Client: The target is a bacterial histidine phosphatase family protein.

Target sequence: MKNIYFLRHAKSSWDDFALKDFDRPLSTRGIQDADLMGNYFRSKKIKLDLVFSSPSKRTSETLEHFFQLEMPNIEFEASLYHASLDEILSVIFGIPEDSKNVMVVGHNPSMHQITEYLSNKFINKYPTCCLAALTVDQDWSELSNGSADLVFIKKPSELR

Starting minibinder: LAELYAEVMKSVVRQVQKADSDSADDVLSRMYRASDEFFEENPGFNPNNADQLADLFAVFIELFRELGGIYRPVYEYLVEKREEALRNR

In silico complex, binder last:
């Protein structure tokens, strides 16, 4: 049995209008939410084999605060910066088949879209720092529409 | 005109966040990605140049025109501010 987790980056800061989007950091609320969601995830006692992340500032900062001192093996993928659905699927298809617990960290709308696509479930909202967990009972390279089971979606607002 | 640019950027951020805080990050990210592209295509951008500032605001106007709905007030605000920039030429 395999598990895949989709994490949307935490809330951005828009205080400095001169920054490029790629360099835009988290807000104070975003840092708090990343810490909160990280604590929630640690309570599940799941060991991640691999994390794929967009290399942007806000996704990197989300990971830093989410995992804190327990950093997993992270592969930064340029294609995950505002990835299309197909670009996320390409990353998934390349996951080593002996990796059982994998997380993908990125941006909306595609985090919302990939979660709906793989689960074939309607998801009303996918806010910043939202975490979805899906189970997979097949090879990573064979994932398609409705091929995974949605286990939970957890939002920061549910834990505050 | 640099003051107008700063005023407009701060106001748009506030209006987008007020309209729907859940979607604000996506909308603002789209806005800043559009301006990033504009700055790459216009490397000598000067916010005190009325025509250049109006051209930047036109990029944002197109975005908020496409978004429509709850963002209509942001679109109208930007149209007004673009006209203001051109009047200060």
């Amino acid at each position: 049995m395999k598990n895949i987790y989709f994490l949307r980056h935490a809330k951005s800061s828009w205080d400095d209008f001169a920054l490029k989007d790629f360099d835009r950091p988290l807000s104070t609320r975003g840092i708090q939410d990343a810490d909160l969601m990280g604590n929630y995830f640690r309570s599940k006692k799941i060991k991640l084999d691999l994390v794929f992340s967009s290399p942007s500032k806000r996704t990197s900062e989300t990971l830093e605060h989410f995992f804190q001192l327990e950093m997993p093996n992270i592969e930064f993928e340029a294609s995950l910066y505002h990835a299309s659905l197909d670009e996320i699927l390409s990353v998934i298809f390349g996951i080593p088949e002996d990796s059982k617990n994998v997380m993908v960290v990125g941006h909306n709308p595609s985090m919302h879209q990939i979660t709906e696509y793989l689960s074939n479930k309607f998801i009303n909202k996918y806010p910043t720092c939202c975490l979805a967990a899906l189970t997979v009972d097949q090879d990573w390279s064979e994932l398609s529409n409705g091929s995974a089971d949605l286990v939970f979606i957890k939002k920061p607002s549910e834990l505050r | 005109l640099a003051e107008l640019y700063a005023e407009v950027m701060k106001s748009v951020v506030r209006q987008v966040q007020k309209a729907d805080s859940d979607s604000a990050d996506d909308v603002l990210s789209r806005m800043y990605r559009a301006s990033d592209e504009f700055f790459e295509e216009n490397p000598g951008f000067n916010p005190n140049n009325a025509d250049q500032l109006a051209d930047l605001f036109a990029v944002f106007i197109e975005l908020f025109r496409e978004l429509g709905g709850i963002y209509r007030p942001v679109y109208e605000y930007l149209v007004e501010k673009r006209e203001e920039a051109l009047r200060n030429r």

Consultant: All structures and binding outcomes here are computed predictions, not laboratory measurements.

Client: What happens on changing the binder's methionine 9 to serine?

Consultant: Met9, in helix 1, rests against the target's Phe17. The variant ranks worse, so the starting design remains the incumbent, the best so far. Ser9 still reaches Phe17, but a small polar group probably covers the ring less well.

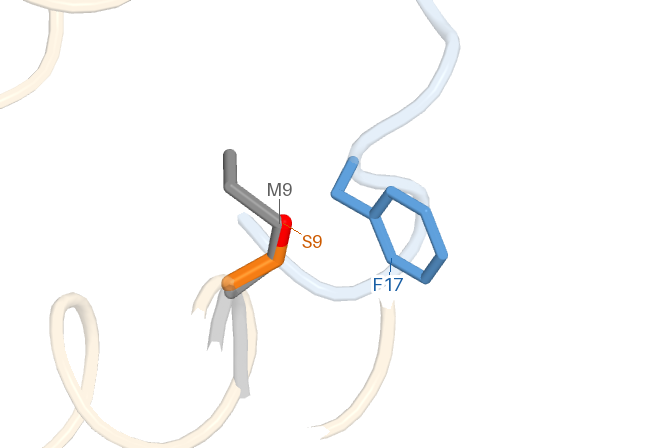
Methionine 9 to serine beside target Phe17, with the old side chain gray, the new one orange and target residues blue. These views use one predicted model apiece and draw its polar contacts as dashes; the text counts only contacts that most of the models share.

Client: And methionine 9 to tryptophan with arginine 33 to threonine?

Consultant: Met9 touches target Phe17, while Arg33, in helix 2, meets target Asp21 and hydrogen-bonds to His82. Predicted binding is greatly reduced. No reliable bound arrangement emerges, so contacts cannot explain the drop.

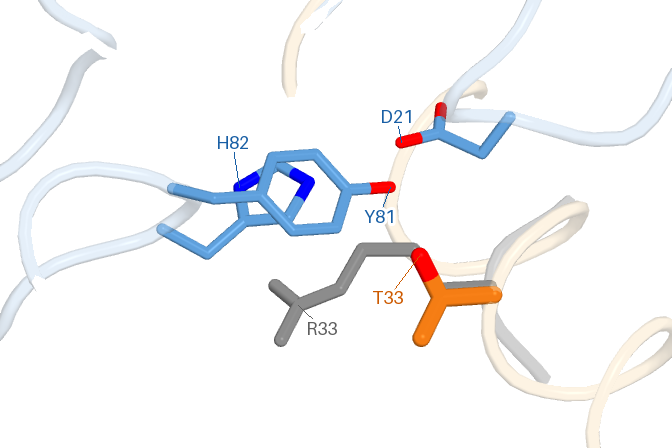
Arginine 33 to threonine near target Asp21, Tyr81 and His82.

Client: What about aspartate 26 to glutamate?

Consultant: Asp26, in helix 2, forms a salt bridge with target Arg8. Predicted binding is essentially unchanged, and the incumbent stays. Glu26 lies against target Pro109 instead, suggesting the bridge is replaceable.

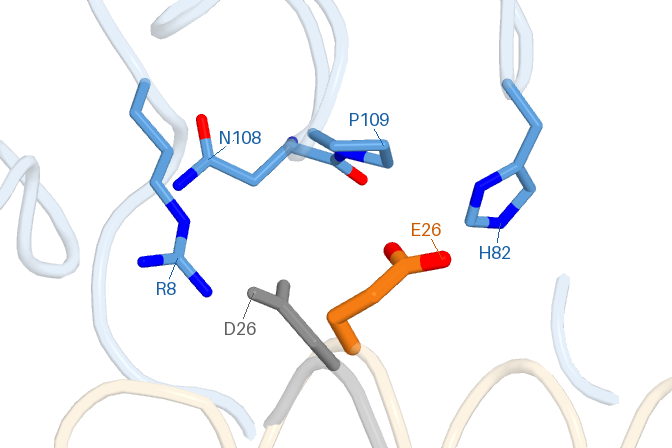
Aspartate 26 to glutamate among target Arg8, His82, Asn108 and Pro109.

Client: Aspartate 26 to asparagine, plus leucine 28 to asparagine?

Consultant: Asp26 pairs with target Arg8, and Leu28, on the same helix, leans on target Trp14. This combination is expected to hurt. Asn26 only grazes the target, while Asn28 keeps the Trp14 contact. An amide may suit that ring less than leucine does, though neither change is isolated.

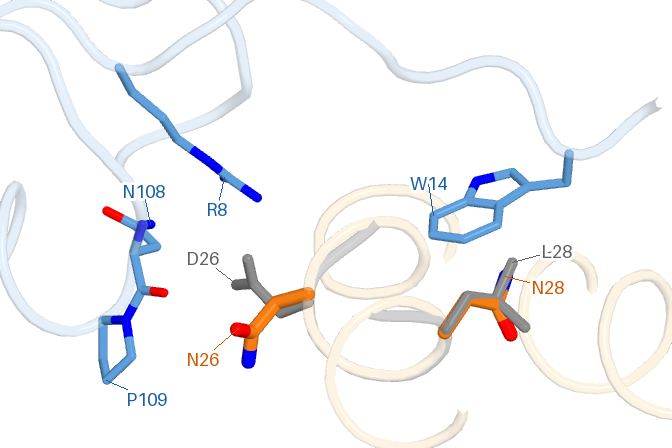
Aspartate 26 and leucine 28 to asparagine, with target Arg8, Trp14, Asn108 and Pro109.

Client: How about aspartate 22 to tryptophan and serine 29 to leucine?

Consultant: Asp22, in a loop, forms a salt bridge with target Lys125. Ser29, in helix 2, hydrogen-bonds to target Asp21, Arg58 and His82. The variant ranks far worse and cannot be placed with confidence. Both bulky hydrophobic replacements plausibly clash with their polar surroundings.

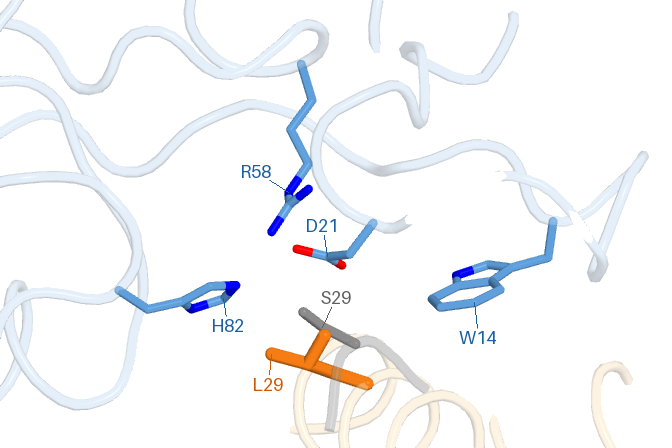
Serine 29 to leucine amid target Trp14, Asp21, Arg58 and His82.

Client: And serine 29 to glutamine alone?

Consultant: Ser29 has those same three hydrogen-bond partners. The variant is inferior by the score. Gln29 merely rests against target His82, so the lost bonds are the likely cost.

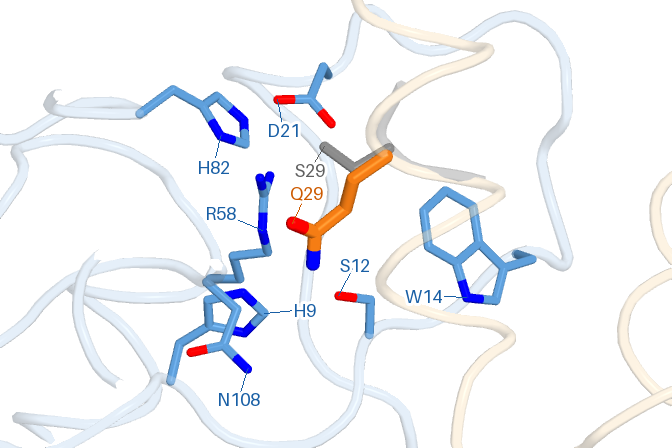
Serine 29 to glutamine, with target residues including Asp21, Arg58 and His82.

Client: What of leucine 28 to glutamate with tyrosine 32 to phenylalanine?

Consultant: Both helix 2 residues touch target Trp14, and Tyr32 also meets target Phe17 and Arg24. This is expected to be a weaker binder. Glu28 adds a hydrogen bond to Trp14, but Phe32 loses Arg24, and the binder's Tyr5 and Ala6 leave Phe17. Placing a charge against an aromatic ring may cost more than the bond returns, although either change could be responsible.

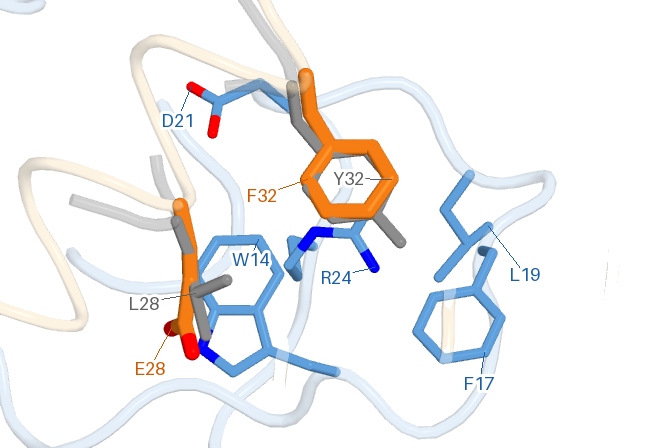
Leucine 28 to glutamate and tyrosine 32 to phenylalanine near target Trp14, Phe17 and Arg24.

Client: What about aspartate 25 to glutamate?

Consultant: Asp25, in helix 2, forms a salt bridge with target Lys11, hydrogen-bonds to Ser12 and its backbone, and touches Trp14 and Thr128. The variant ranks better and becomes the incumbent. Glu25 keeps the Ser12 bonds and Thr128, gives up Lys11 and Trp14, and reaches target His9. The extra carbon may seat the carboxylate more comfortably against this loop.

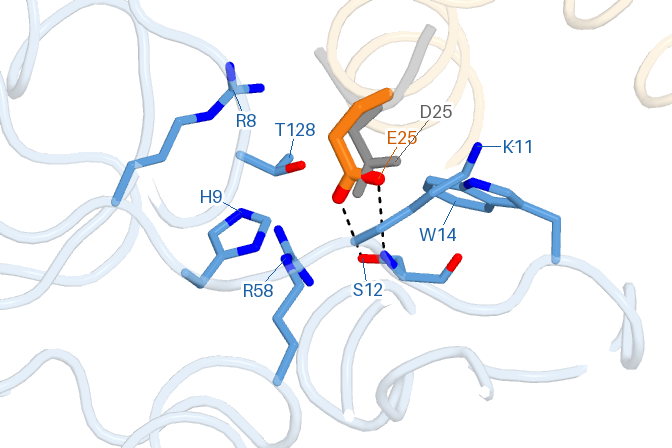
Aspartate 25 to glutamate beside target His9, Lys11, Ser12 and Thr128.

Client: Methionine 9 to leucine, together with lysine 10 to tryptophan?

Consultant: Met9 sits against target Phe17, which neighboring Lys10 only brushes. Predicted binding is reduced. Both new residues contact Phe17, but binder Val13 loses target Trp14, and binder Tyr32 loses target Arg24. The added bulk may shift the helices.

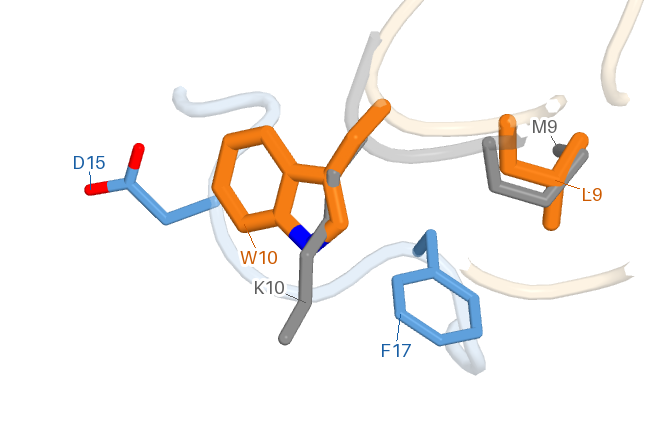
Methionine 9 to leucine and lysine 10 to tryptophan by target Asp15 and Phe17.

Client: And glutamate 25 to leucine with leucine 28 to serine?

Consultant: Glu25 bonds to target Ser12, and Leu28 covers target Trp14. The pair is expected to hurt badly, and it yields no trustworthy complex. Leucine's side chain cannot hydrogen-bond and serine offers little nonpolar surface, so either could contribute.

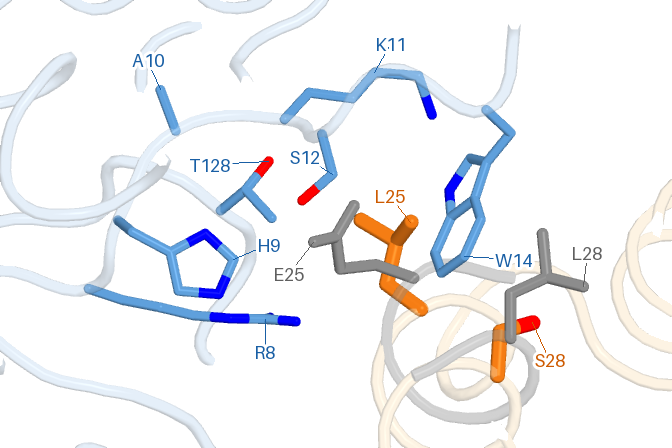
Glutamate 25 to leucine and leucine 28 to serine near target His9, Ser12 and Trp14.

Client: How does glutamate 25 to methionine fare with tyrosine 32 to histidine?

Consultant: Glu25 holds target Ser12, while Tyr32 touches target Trp14, Phe17 and Arg24 and bonds to Phe17's backbone. The variant is far inferior by the score. Its placement is too uncertain to read contacts from, though the missing carboxylate is one suspect.

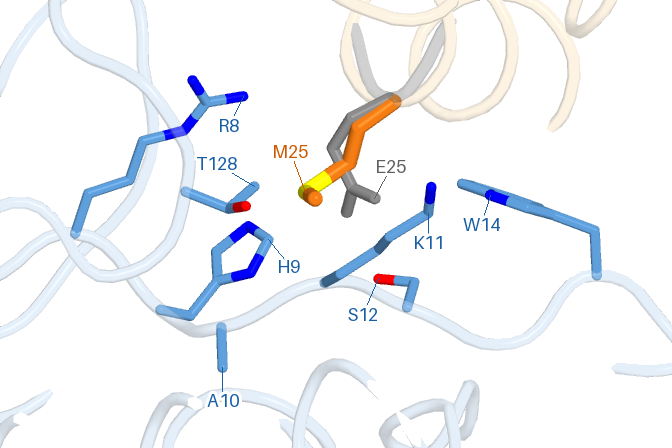
Glutamate 25 to methionine, overlaid on the earlier design's pose, with target His9, Ser12 and Thr128.

Client: What about just glutamate 25 to glutamine?

Consultant: Glu25 lies against target His9, Ser12 and Thr128. The variant is expected to be a much weaker binder. Gln25 retains the Ser12 bonds and trades His9 for target Trp14, which hardly explains so large a drop. Since the shapes are similar, negative charge probably matters, perhaps because target Arg8, Lys11 and Arg58 are nearby.

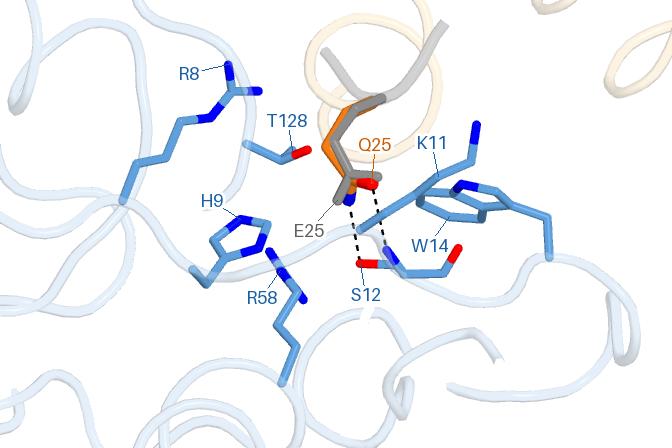
Glutamate 25 to glutamine among target Arg8, His9, Lys11, Ser12 and Arg58.

Client: And aspartate 26 to leucine?

Consultant: Asp26 still pairs with target Arg8. The variant ranks about the same, so the incumbent stands. Leu26 scarcely reaches target Arg8, Asn108 and Pro109, and binder Ser29 loses its bonds to target Asp21 and Arg58. The contacts do not explain why those losses are tolerated.

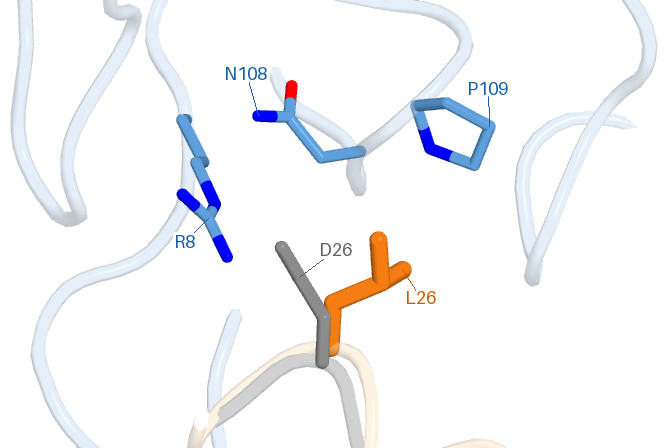
Aspartate 26 to leucine beside target Arg8, Asn108 and Pro109.

Client: Serine 29 to glutamate, plus tyrosine 32 to alanine?

Consultant: In the incumbent, Ser29 bonds to target Asp21 and Arg58, and Tyr32 spans target Trp14, Phe17 and Arg24. Predicted binding is improved, and both changes join Glu25 in the incumbent. Glu29 forms a salt bridge with target Arg58, hydrogen-bonds to His9 and touches Trp14. Ala32 meets target Trp14 and Asp21. On the binder, Glu25 gains a bond to Trp14, and Met31 reaches Phe17 as Tyr5 and Ala6 leave it. A second acid may suit this basic site while alanine lets the helix settle, but their effects cannot be separated.

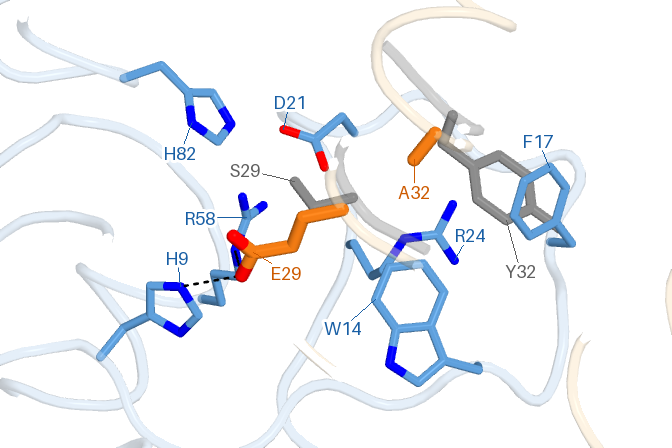
Serine 29 to glutamate and tyrosine 32 to alanine with target His9, Trp14, Phe17 and Arg58.

Client: What about aspartate 26 to leucine with serine 35 to glutamine?

Consultant: Asp26 bridges to target Arg8, and Ser35, in helix 2, skims target Phe17. The variant is superior by the score, and both changes are kept. Leu26 rests on target Asn108. Gln35 lies against Phe17 and hydrogen-bonds to its backbone, and binder Val13 also gains Phe17. Leu26 was neutral earlier, which points toward glutamine's longer reach, but that was on a different incumbent, so the credit stays uncertain.

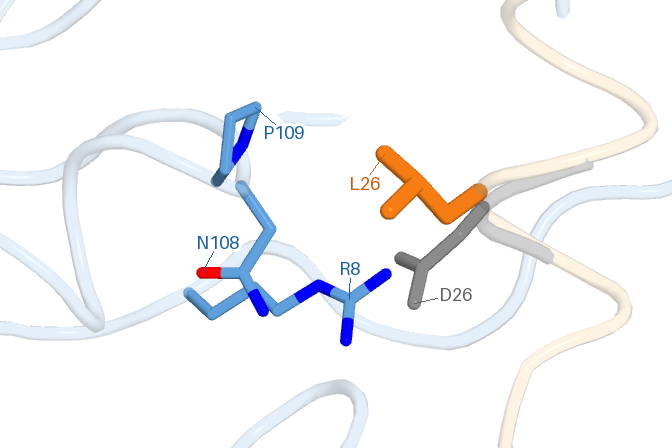
Aspartate 26 to leucine near target Arg8, Asn108 and Pro109.

Client: Which design comes out best overall?

Consultant: The one carrying Glu25, Leu26, Glu29, Ala32 and Gln35. It ranks far better than the start, and its interface is predicted with confidence.

Its sequence: LAELYAEVMKSVVRQVQKADSDSAELVLERMARAQDEFFEENPGFNPNNADQLADLFAVFIELFRELGGIYRPVYEYLVEKREEALRNR

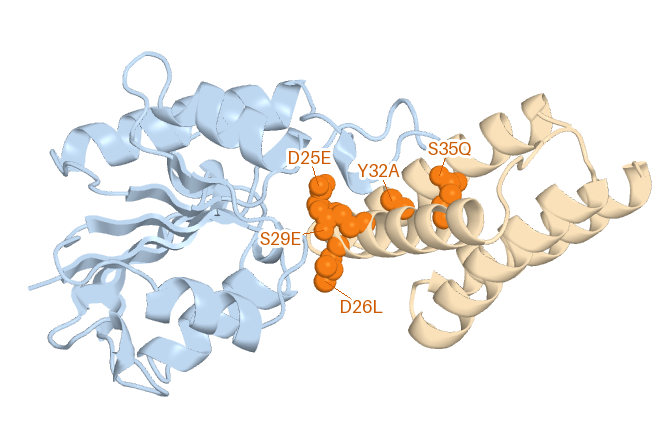
The whole final complex, with the target pale blue, the binder pale orange and side chains that differ from the start as orange spheres.

Client: So what does this target want from a binder?

Consultant: The predictions favor a helix presenting glutamates at binder positions 25 and 29 to the target's His9, Ser12 and Arg58. The evidence is clearest at 25, where glutamate outranks aspartate and every variant lacking an acid ranks far worse. Glu29 is supported only together with a small alanine at 32.

They also favor covering the target's Trp14 and Phe17 with nonpolar side chains, here the binder's Met9, Val13, Leu28, Met31 and Ala32, with Gln35 bonding to Phe17's backbone. Around these, binder Asp22 pairs with target Lys125, Arg33 meets target Asp21 and His82, and Asp36 meets target Lys20 and Asp21, though none of the three is changed alone. Binder position 26 tolerates either an acid or leucine.

The predictions argue against a neutral residue at binder position 25, serine at 9 and glutamine at 29. Less certainly, since the evidence comes from paired changes, they also disfavor polar residues at 28, leucine at 29 and tryptophan at 9, 10 or 22.